A binder for this site has to satisfy several kinds of chemistry at once. The target, a DUF5615 family PIN-like protein from Bacteroidota (possibly a single domain of it), presents greasy helical side chains, scattered charges and a strand whose backbone offers hydrogen bonds. Nothing here comes from an assay: all structures and all effects on binding are model predictions.

Target sequence: MKILFDQNISFRLVNRVKDIFPLAHQVREVGIENFSDREIWLYAQKENYIIVTFDSDFYDFSVIWGQPPKIILIKSFNQTSDNIEGLLRKHLKTIHAFSEDEELACLEIIDRASKK

Starting antibody Fv: VH: QVQLVQSGAEVKKPGSSVKVSCKASGGTSSRYIVSWVRQAPGQGLEWMGWILSTADITNYAQKFQGRVIITADESSNTAYMELNSLKSEDTAVYYCAKENAQKHKIGDVIFTNFKIIWGQGTMVTVSS VL: DIVLTQTPLSLPVSLGDQASISCRSSQSLVDSNGNTYLHWYLQKPGQSPKLLIYKVSNRASGVPDRFSGSGSGTDFTLKISRVEAEDLGVYFCSQRNEGGETTFGAGTKLELK

Folding the sequences together gives this model.
């Protein structure tokens, strides 16, 4: 599966997860950092990316138009690279099942440790 | 499961306004589209517009631009459609529909799939 | 400005018949990324519409496999392999364009002969 991380997600995280997401890129790596969120969403649709983001704007576009692209929304108050890497690895099997599902549009990952 | 309950039937005079409510019950608070569609007696479906429930983002059909106002109140899980300057041809059943509404929670994850749920409809009669 | 034209407007059948309903668009429904947001609904008398088929050919949850959708570009078809009494009502096609606007066809009434 191809993962597109939004620009709020560190390049360090992207490099760390290449073992589980070898086709992962960040918005700046594909040269679309100056695109609107709508344009990034359309790019991901065209290029067969799943968007990983903290930003509900991408979720909203998926609500309006469905998938593709699929959206993974991470809900966490701890957005450090170490924590987000841990969440992605913890839910890796779920992410793979989600990516292969023909109907599911959005996956929300809730970090309960960061919300009390 | 999510259910949509609309306000009751209304009888209106030409030139007045109507405001129809659509309350979602069940499910969790989240962003979704509420669309408004009407059906004149013996006629087909006519899309009026939609609102993204938690943002003030609306999209109106050109025919209704300037006459329709679609709003949402997140605290009460209620969407509204107001149609102004009513004419006899506005006599119809008005439906709300919630799109991409189905959520499935499993542990610490929530999945969303494409699903449309319709309200029961609200008859609005415009007569002199 | 997309117009959806359904044919026929009325389709009399006997139970057990195969039924075929056409929806034709005034312009291609293939968006810039190759997606087509063409849907089919059934409205039974006195009821609100219910989704049958989304994105041309995908059956909604709980829809029997006797319903199938097909087509591309401007021409789309809903087929019912063996009509049952519960299938009677009015069928609508709809589309959503890249601007988020929706239009409906005028409907096809599936009714007993």

Numbering runs sequentially along each chain rather than following an antibody scheme. Binder residues are marked heavy-chain or light-chain, and the residues they touch belong to the target. Each step changes the incumbent, the best design so far, and is compared with it.

## Step 1: Heavy-chain 108

Problem: Heavy-chain Asp108, in CDR-H3, forms salt bridges with Lys90 and Arg112 and a backbone hydrogen bond with target Ile110. Consider Asp108→Trp. Does it raise, lower or preserve binding?

Solution: It lowers predicted binding, and the incumbent stays. No reliable pose emerges, probably because a bulky, neutral ring cannot replace a carboxylate between two positive charges.

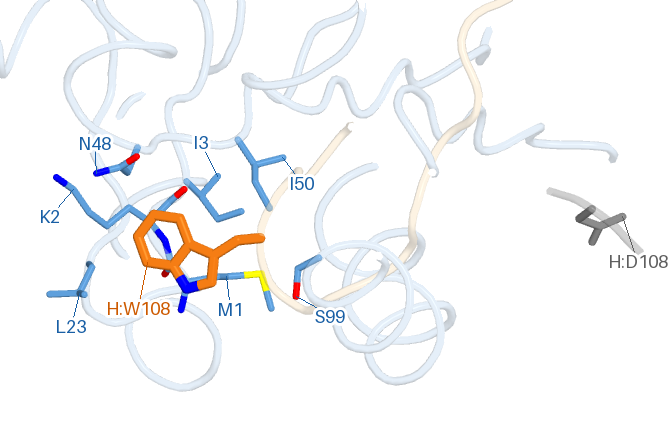
Heavy-chain Asp108→Trp overlaid on the incumbent's pose near target Met1, Lys2 and Ile3, with the old side chain gray, the new one orange and target residues blue. Only one of the repeated predictions is pictured each time, with dashes for its possible hydrogen bonds; some don't hold up in repeat predictions, and the text doesn't count them.

## Step 2: Heavy-chain 33 and 54

Problem: Heavy-chain Ile33 (CDR-H1) rests against Val63 and Ile64, while heavy-chain Thr54 (CDR-H2) has no lasting contact. Should we expect Ile33→Phe with Thr54→Ser to boost binding?

Solution: Yes, a boost is predicted, and both changes carry forward. Phe33 covers the same two residues, Ser54 hydrogen-bonds to Asp60, and heavy-chain Phe114 reaches Tyr59. Broader hydrophobic cover and the new bond may each help, but their shares cannot be separated.

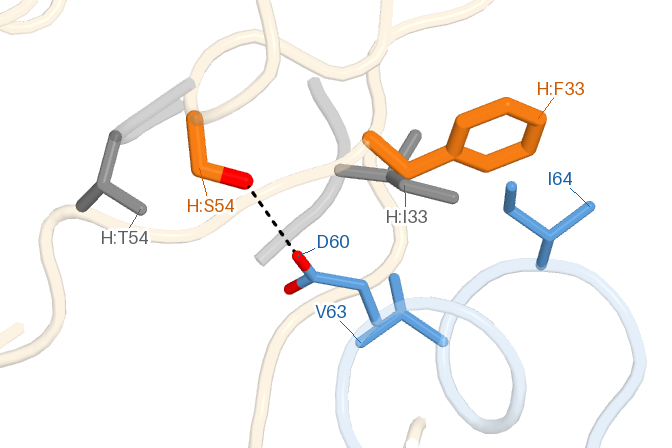
Heavy-chain Ile33→Phe and Thr54→Ser with target Asp60, Val63 and Ile64.

## Step 3: Heavy-chain 109 and light-chain 37

Problem: Heavy-chain Val109 (CDR-H3) nestles against His91, Leu107 and Ile109. Light-chain Tyr37 (CDR-L1) hydrogen-bonds to Gln45 and touches Trp65. Which way does affinity move with Val109→Phe and Tyr37→Ala?

Solution: Sharply downward in the prediction, so neither is kept. The model cannot place the antibody with confidence. Phenylalanine may overfill a snug spot, and alanine lacks tyrosine's ring and hydroxyl; either could be responsible.

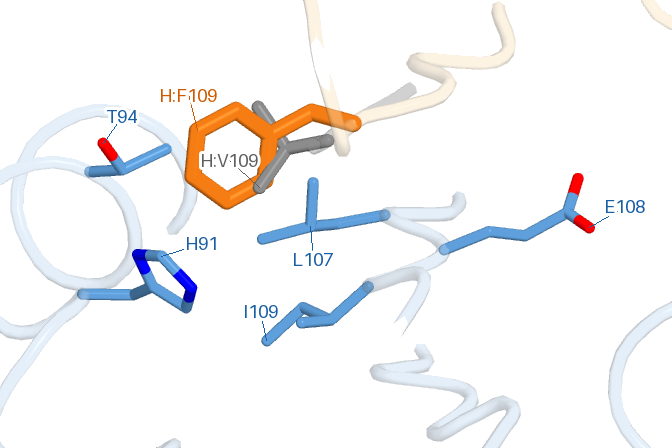
Heavy-chain Val109→Phe with target His91, Thr94, Leu107 and Ile109.

## Step 4: Light-chain 35

Problem: Light-chain Asn35, in CDR-L1, hydrogen-bonds to Gln45. Would Asn35→Ile compromise the binder's hold?

Solution: Unlikely; the modelled hold tightens, and Ile35 joins the incumbent. It lies against Gln45 without a hydrogen bond. Light-chain Asn33 and Tyr37 already bond to that glutamine, so nonpolar cover may be worth more than a third polar partner.

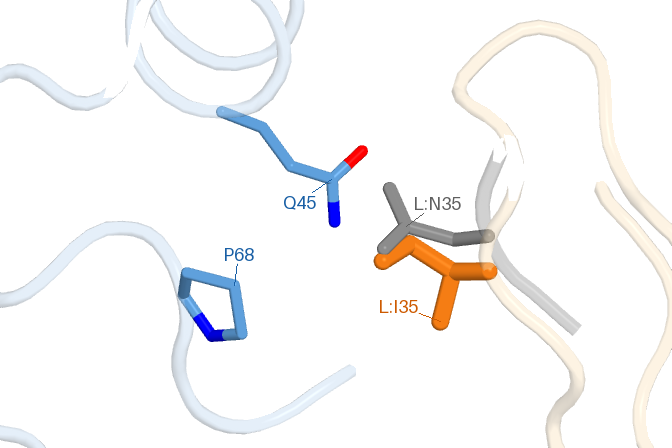
Light-chain Asn35→Ile with target Gln45 and Pro68.

## Step 5: Heavy-chain 50 and light-chain 33

Problem: Heavy-chain Trp50 (CDR-H2) touches Ile64. Light-chain Asn33 (CDR-L1) hydrogen-bonds to Gln45 and the Leu42 backbone, and leans on Gln45 and Lys46. Is Trp50→Phe with Asn33→Asp neutral for binding?

Solution: No, it is predicted to be highly detrimental, and both are dropped. The pose becomes uncertain. Aspartate cannot donate hydrogen bonds as asparagine does, and phenylalanine offers less surface than tryptophan, but the blame cannot be divided.

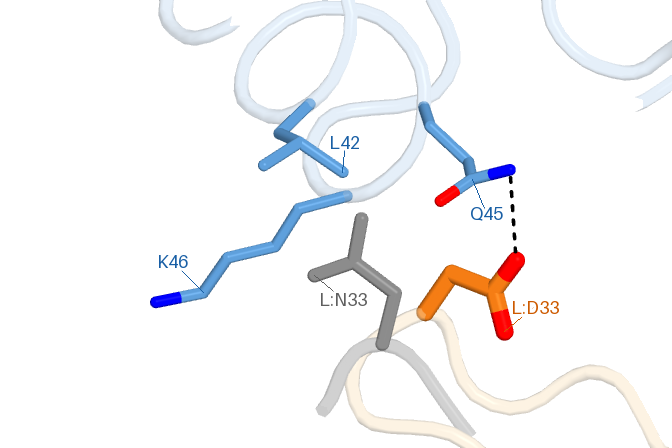
Light-chain Asn33→Asp with target Leu42, Gln45 and Lys46.

## Step 6: Heavy-chain 103

Problem: Heavy-chain Lys103, in CDR-H3, hydrogen-bonds to Tyr59 and forms a salt bridge with Glu108. Consider Lys103→Gln. Does binding rise, fall or hold steady?

Solution: Predicted binding rises, and Gln103 is kept. The bond to Tyr59 survives, but the salt bridge goes, as do heavy-chain Arg31's bond to Ser56 and light-chain Asn33's packing against Gln45. These contacts do not explain the gain; perhaps a neutral amide is cheaper to strip of water.

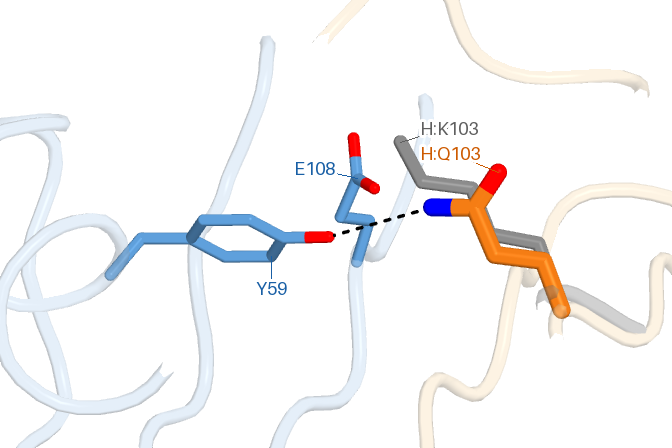
Heavy-chain Lys103→Gln with target Tyr59 and Glu108.

## Step 7: Heavy-chain 110

Problem: Heavy-chain Ile110 (CDR-H3) pairs backbones with Glu108 on the target's strand and touches both Glu108 and target Ile110. Should we expect Ile110→Val to boost binding?

Solution: No, expect a steep decline; the incumbent stands. Valine keeps its Glu108 contacts but no longer reaches target Ile110. Heavy-chain Trp50, Asn100 and Gln103 lose contacts, while heavy-chain Phe114 gains Tyr59, Ser62 and Val63. One missing carbon may unsettle the loop, given these particular neighbors.

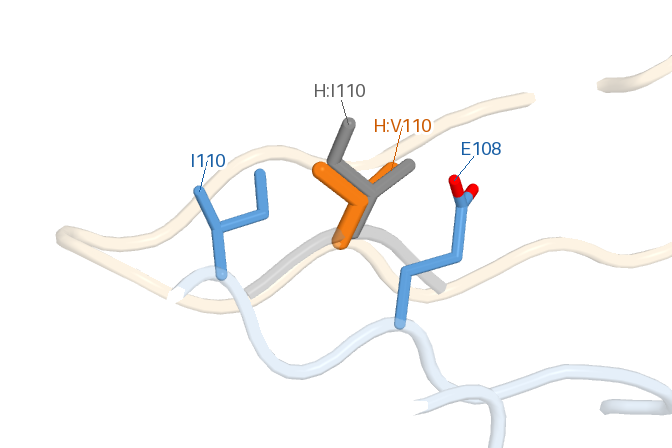
Heavy-chain Ile110→Val with target Glu108 and Ile110.

## Step 8: Light-chain 33

Problem: Light-chain Asn33 bonds to Gln45 and the Leu42 backbone while touching Lys46. In which direction does affinity move with Asn33→Gln?

Solution: Far downward, the model predicts, so Asn33 stays. No dependable pose is found. Glutamine has the same amide one carbon farther out, which suggests that reach matters here as well as chemistry.

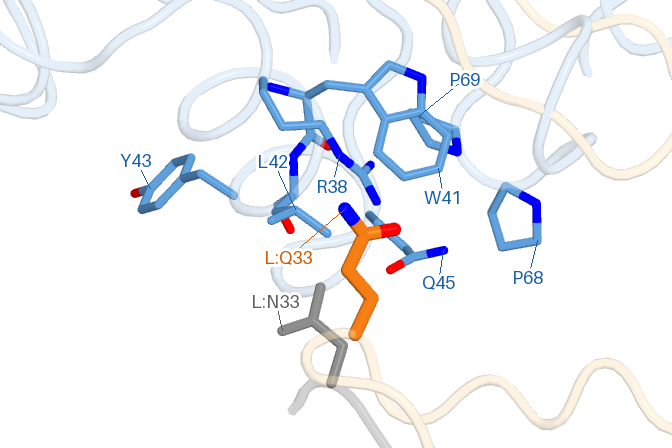
Light-chain Asn33→Gln overlaid on the incumbent's pose near target Trp41, Leu42 and Gln45.

## Step 9: Heavy-chain 31

Problem: Heavy-chain Arg31, in CDR-H1, lies against Tyr59 and forms a salt bridge with Asp60. Would Arg31→Lys compromise the hold?

Solution: Yes, the predicted hold weakens, and Arg31 remains. Lysine keeps both contacts and adds Val63, while light-chain Ile35 settles against Gln45, so the contacts give no clear cause. Arginine's flat, multi-donor head may simply suit this spot better.

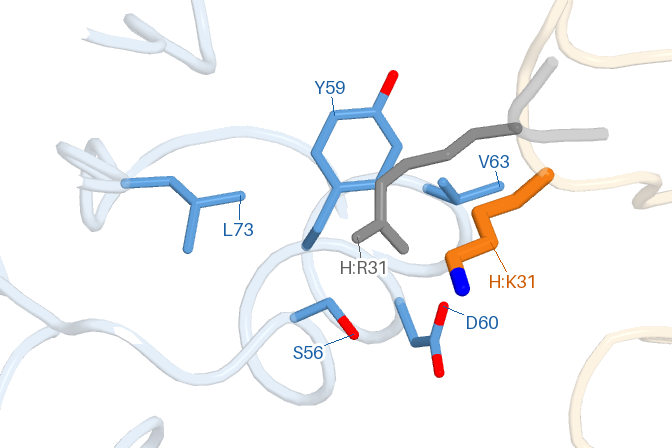
Heavy-chain Arg31→Lys with target Ser56, Tyr59, Asp60 and Val63.

## Step 10: Heavy-chain 99 and light-chain 96

Problem: Heavy-chain Glu99 (CDR-H3) has no steady partner on the target. Light-chain Arg96 (CDR-L3) hydrogen-bonds to the Ile64 backbone and touches Trp65. Is Glu99→Asn with Arg96→Gln a neutral change?

Solution: No, it is computed to be detrimental, and neither is kept. Asn99 bonds to the Val63 backbone, but Gln96 only grazes Ile64 and Trp65. Heavy-chain Trp50, Asn100 and Gln103 lose contacts as heavy-chain Phe114 gains some. Losing arginine's reach may contribute, though this pair cannot show it.

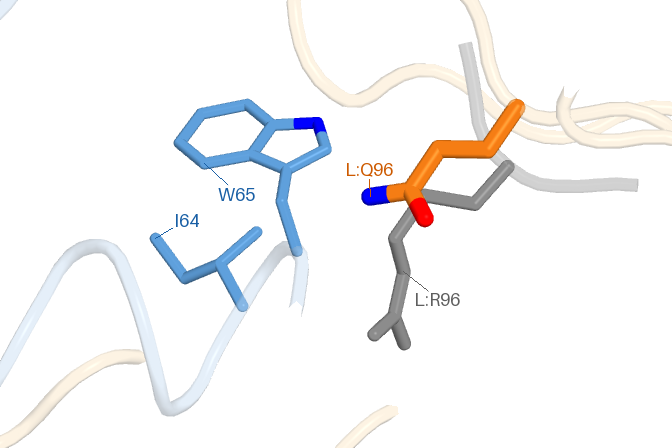
Light-chain Arg96→Gln with target Ile64 and Trp65.

## Step 11: Heavy-chain 52

Problem: Heavy-chain Leu52, in CDR-H2, sits against Asp60 and Ile64. Consider Leu52→Tyr. Does it raise, lower or preserve binding?

Solution: It greatly lowers predicted binding and is discarded. The model settles on no trustworthy pose, plausibly because the long, rigid ring does not fit against this helix.

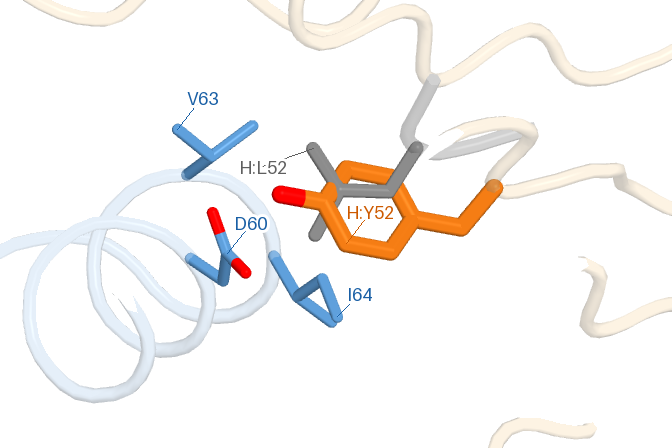
Heavy-chain Leu52→Tyr with target Asp60, Val63 and Ile64.

## Step 12: Heavy-chain 33 and 110

Problem: Heavy-chain Phe33 covers Val63 and Ile64, and heavy-chain Ile110 touches target Glu108 and Ile110. Should we expect Phe33→Gly with Ile110→Phe to boost binding?

Solution: No, a large decline is predicted, and the incumbent stays. Gly33 hardly meets Val63. Phe110 keeps the backbone bond and touches target Ile110, but stops packing against Glu108. Light-chain Arg96 gains packing with Ile64, and heavy-chain Gln103 loses Tyr59. Uncovering the hydrophobic patch is a plausible cost, though either change could matter.

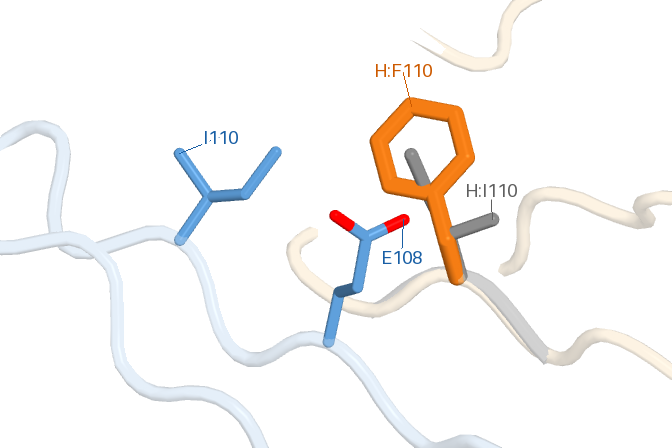
Heavy-chain Ile110→Phe with target Glu108 and Ile110.

## Step 13: Heavy-chain 114 and light-chain 96

Problem: Heavy-chain Phe114 (CDR-H3) only brushes Glu103, while light-chain Arg96 holds the Ile64 backbone and touches Trp65. Where does affinity go with Phe114→Tyr and Arg96→His?

Solution: Predicted affinity falls steeply, and both are rejected. The binding pose is unresolved. Histidine may be too short for arginine's bond, or tyrosine's hydroxyl may be hard to accommodate.

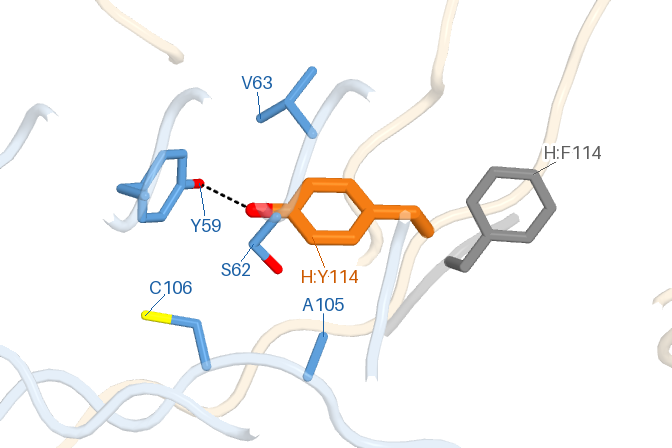
Heavy-chain Phe114→Tyr with target Tyr59, Ser62, Val63 and Cys106.

## Step 14: Heavy-chain 110 and 112

Problem: Heavy-chain Ile110 touches target Glu108 and Ile110. Heavy-chain Thr112, also in CDR-H3, hydrogen-bonds to Tyr59 and pairs backbones with Ala105 and Cys106. Would Ile110→Val with Thr112→Val compromise the hold?

Solution: Unlikely; the computed hold tightens, and both carry forward. Val110 again misses target Ile110. Val112 keeps the backbone bonds and trades the hydroxyl's bond for packing against Tyr59, Cys106 and Glu108. Heavy-chain Arg31 bonds to Ser56, heavy-chain Gly107 bonds to Arg112 and heavy-chain Val109 reaches Thr94, while heavy-chain Asn100 and Gln103 lose contacts.

Step 7 tests Val110 alone on the same incumbent, so Thr112→Val accounts for the reversal, probably by seating the loop more snugly. Val112 without Val110 is untested.

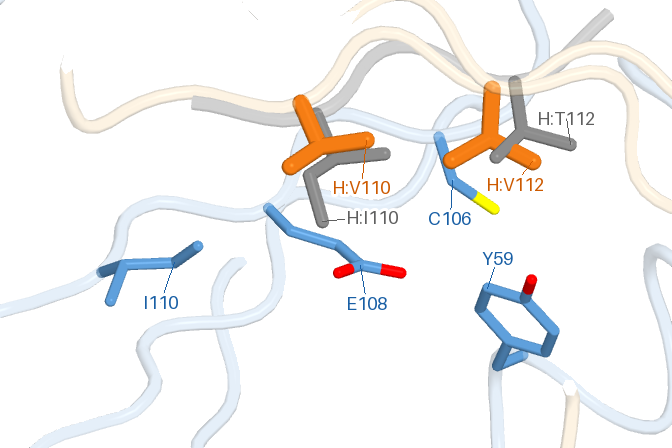
Heavy-chain Ile110→Val and Thr112→Val with target Tyr59, Cys106, Glu108 and Ile110.

## Step 15: Light-chain 101

Problem: Light-chain Glu101, in CDR-L3, makes no lasting contact with the target. Is Glu101→Arg neutral for binding?

Solution: No, it is detrimental in the model, and Glu101 stays. Arginine finds no partner either. Heavy-chain Gly107 loses its bond to Arg112, and light-chain Asn33 regains packing against Gln45. Any effect of the charge reversal is presumably indirect.

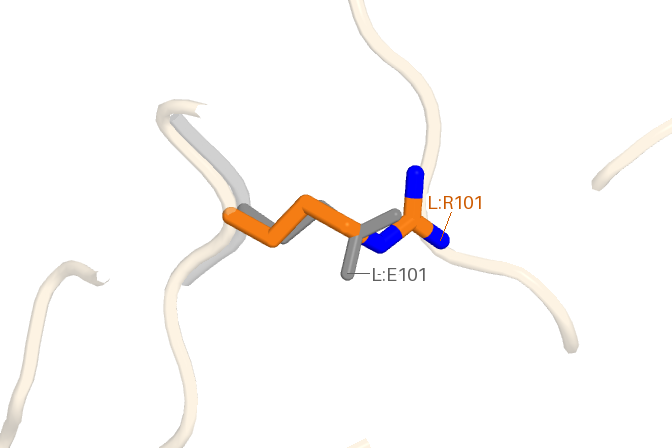
Light-chain Glu101→Arg, with no target residue close enough to draw.

## Step 16: Heavy-chain 99

Problem: Heavy-chain Glu99 now just grazes Val63. Consider Glu99→Asn alone. Does binding rise, fall or stay put?

Solution: Predicted binding falls, so Glu99 remains. Asn99 bonds to the Val63 backbone as in step 10, and the contacts leave the decline unexplained. Glutamate may support the antibody's own loops, and step 10's loss cannot be pinned on light-chain Gln96 alone.

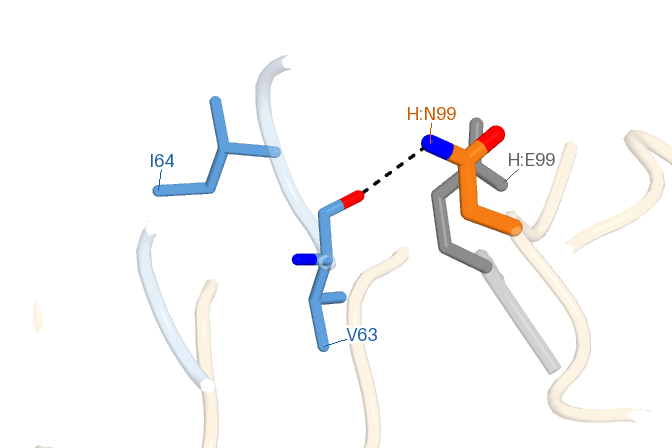
Heavy-chain Glu99→Asn with target Val63 and Ile64.

## What the target wants

The best design is the incumbent from step 14. It carries heavy-chain Ile33→Phe, Thr54→Ser, Lys103→Gln, Ile110→Val and Thr112→Val, plus light-chain Asn35→Ile. It is predicted to bind far better than the start, with a confidently modelled interface.

Final sequence: VH: QVQLVQSGAEVKKPGSSVKVSCKASGGTSSRYFVSWVRQAPGQGLEWMGWILSSADITNYAQKFQGRVIITADESSNTAYMELNSLKSEDTAVYYCAKENAQQHKIGDVVFVNFKIIWGQGTMVTVSS VL: DIVLTQTPLSLPVSLGDQASISCRSSQSLVDSNGITYLHWYLQKPGQSPKLLIYKVSNRASGVPDRFSGSGSGTDFTLKISRVEAEDLGVYFCSQRNEGGETTFGAGTKLELK

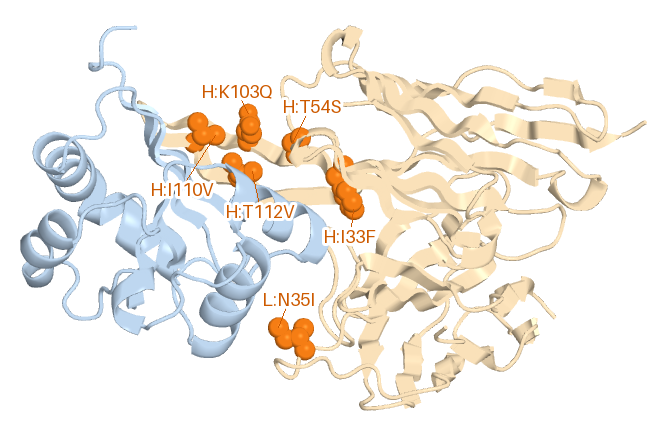
The whole final complex, with the target pale blue, the binder pale orange and side chains that differ from the start as orange spheres.

Along the target's strand, the predictions favor a CDR-H3 that pairs backbones and presents hydrophobic side chains: heavy-chain Val109, Phe111 and Phe114, with Val110 only in the company of Val112. Heavy-chain Asp108 supplies a negative charge for Lys90 and Arg112, while heavy-chain 103 does better as glutamine than lysine.

Around Asp60, Val63 and Ile64, they favor heavy-chain Arg31 for the salt bridge, Phe33 and Leu52 for hydrophobic cover, and Ser54 for a hydrogen bond. Around Gln45, they favor the short amide of light-chain Asn33, nonpolar light-chain Ile35 and light-chain Tyr37. Light-chain Arg96 reaches the Ile64 backbone, though it, like light-chain Tyr37, is only ever changed in pairs.

The predictions argue against large rings at heavy-chain 52 and 108, a longer amide at light-chain 33, lysine at heavy-chain 31, and trading heavy-chain Glu99 for asparagine or light-chain Glu101 for arginine, however little those glutamates touch the target.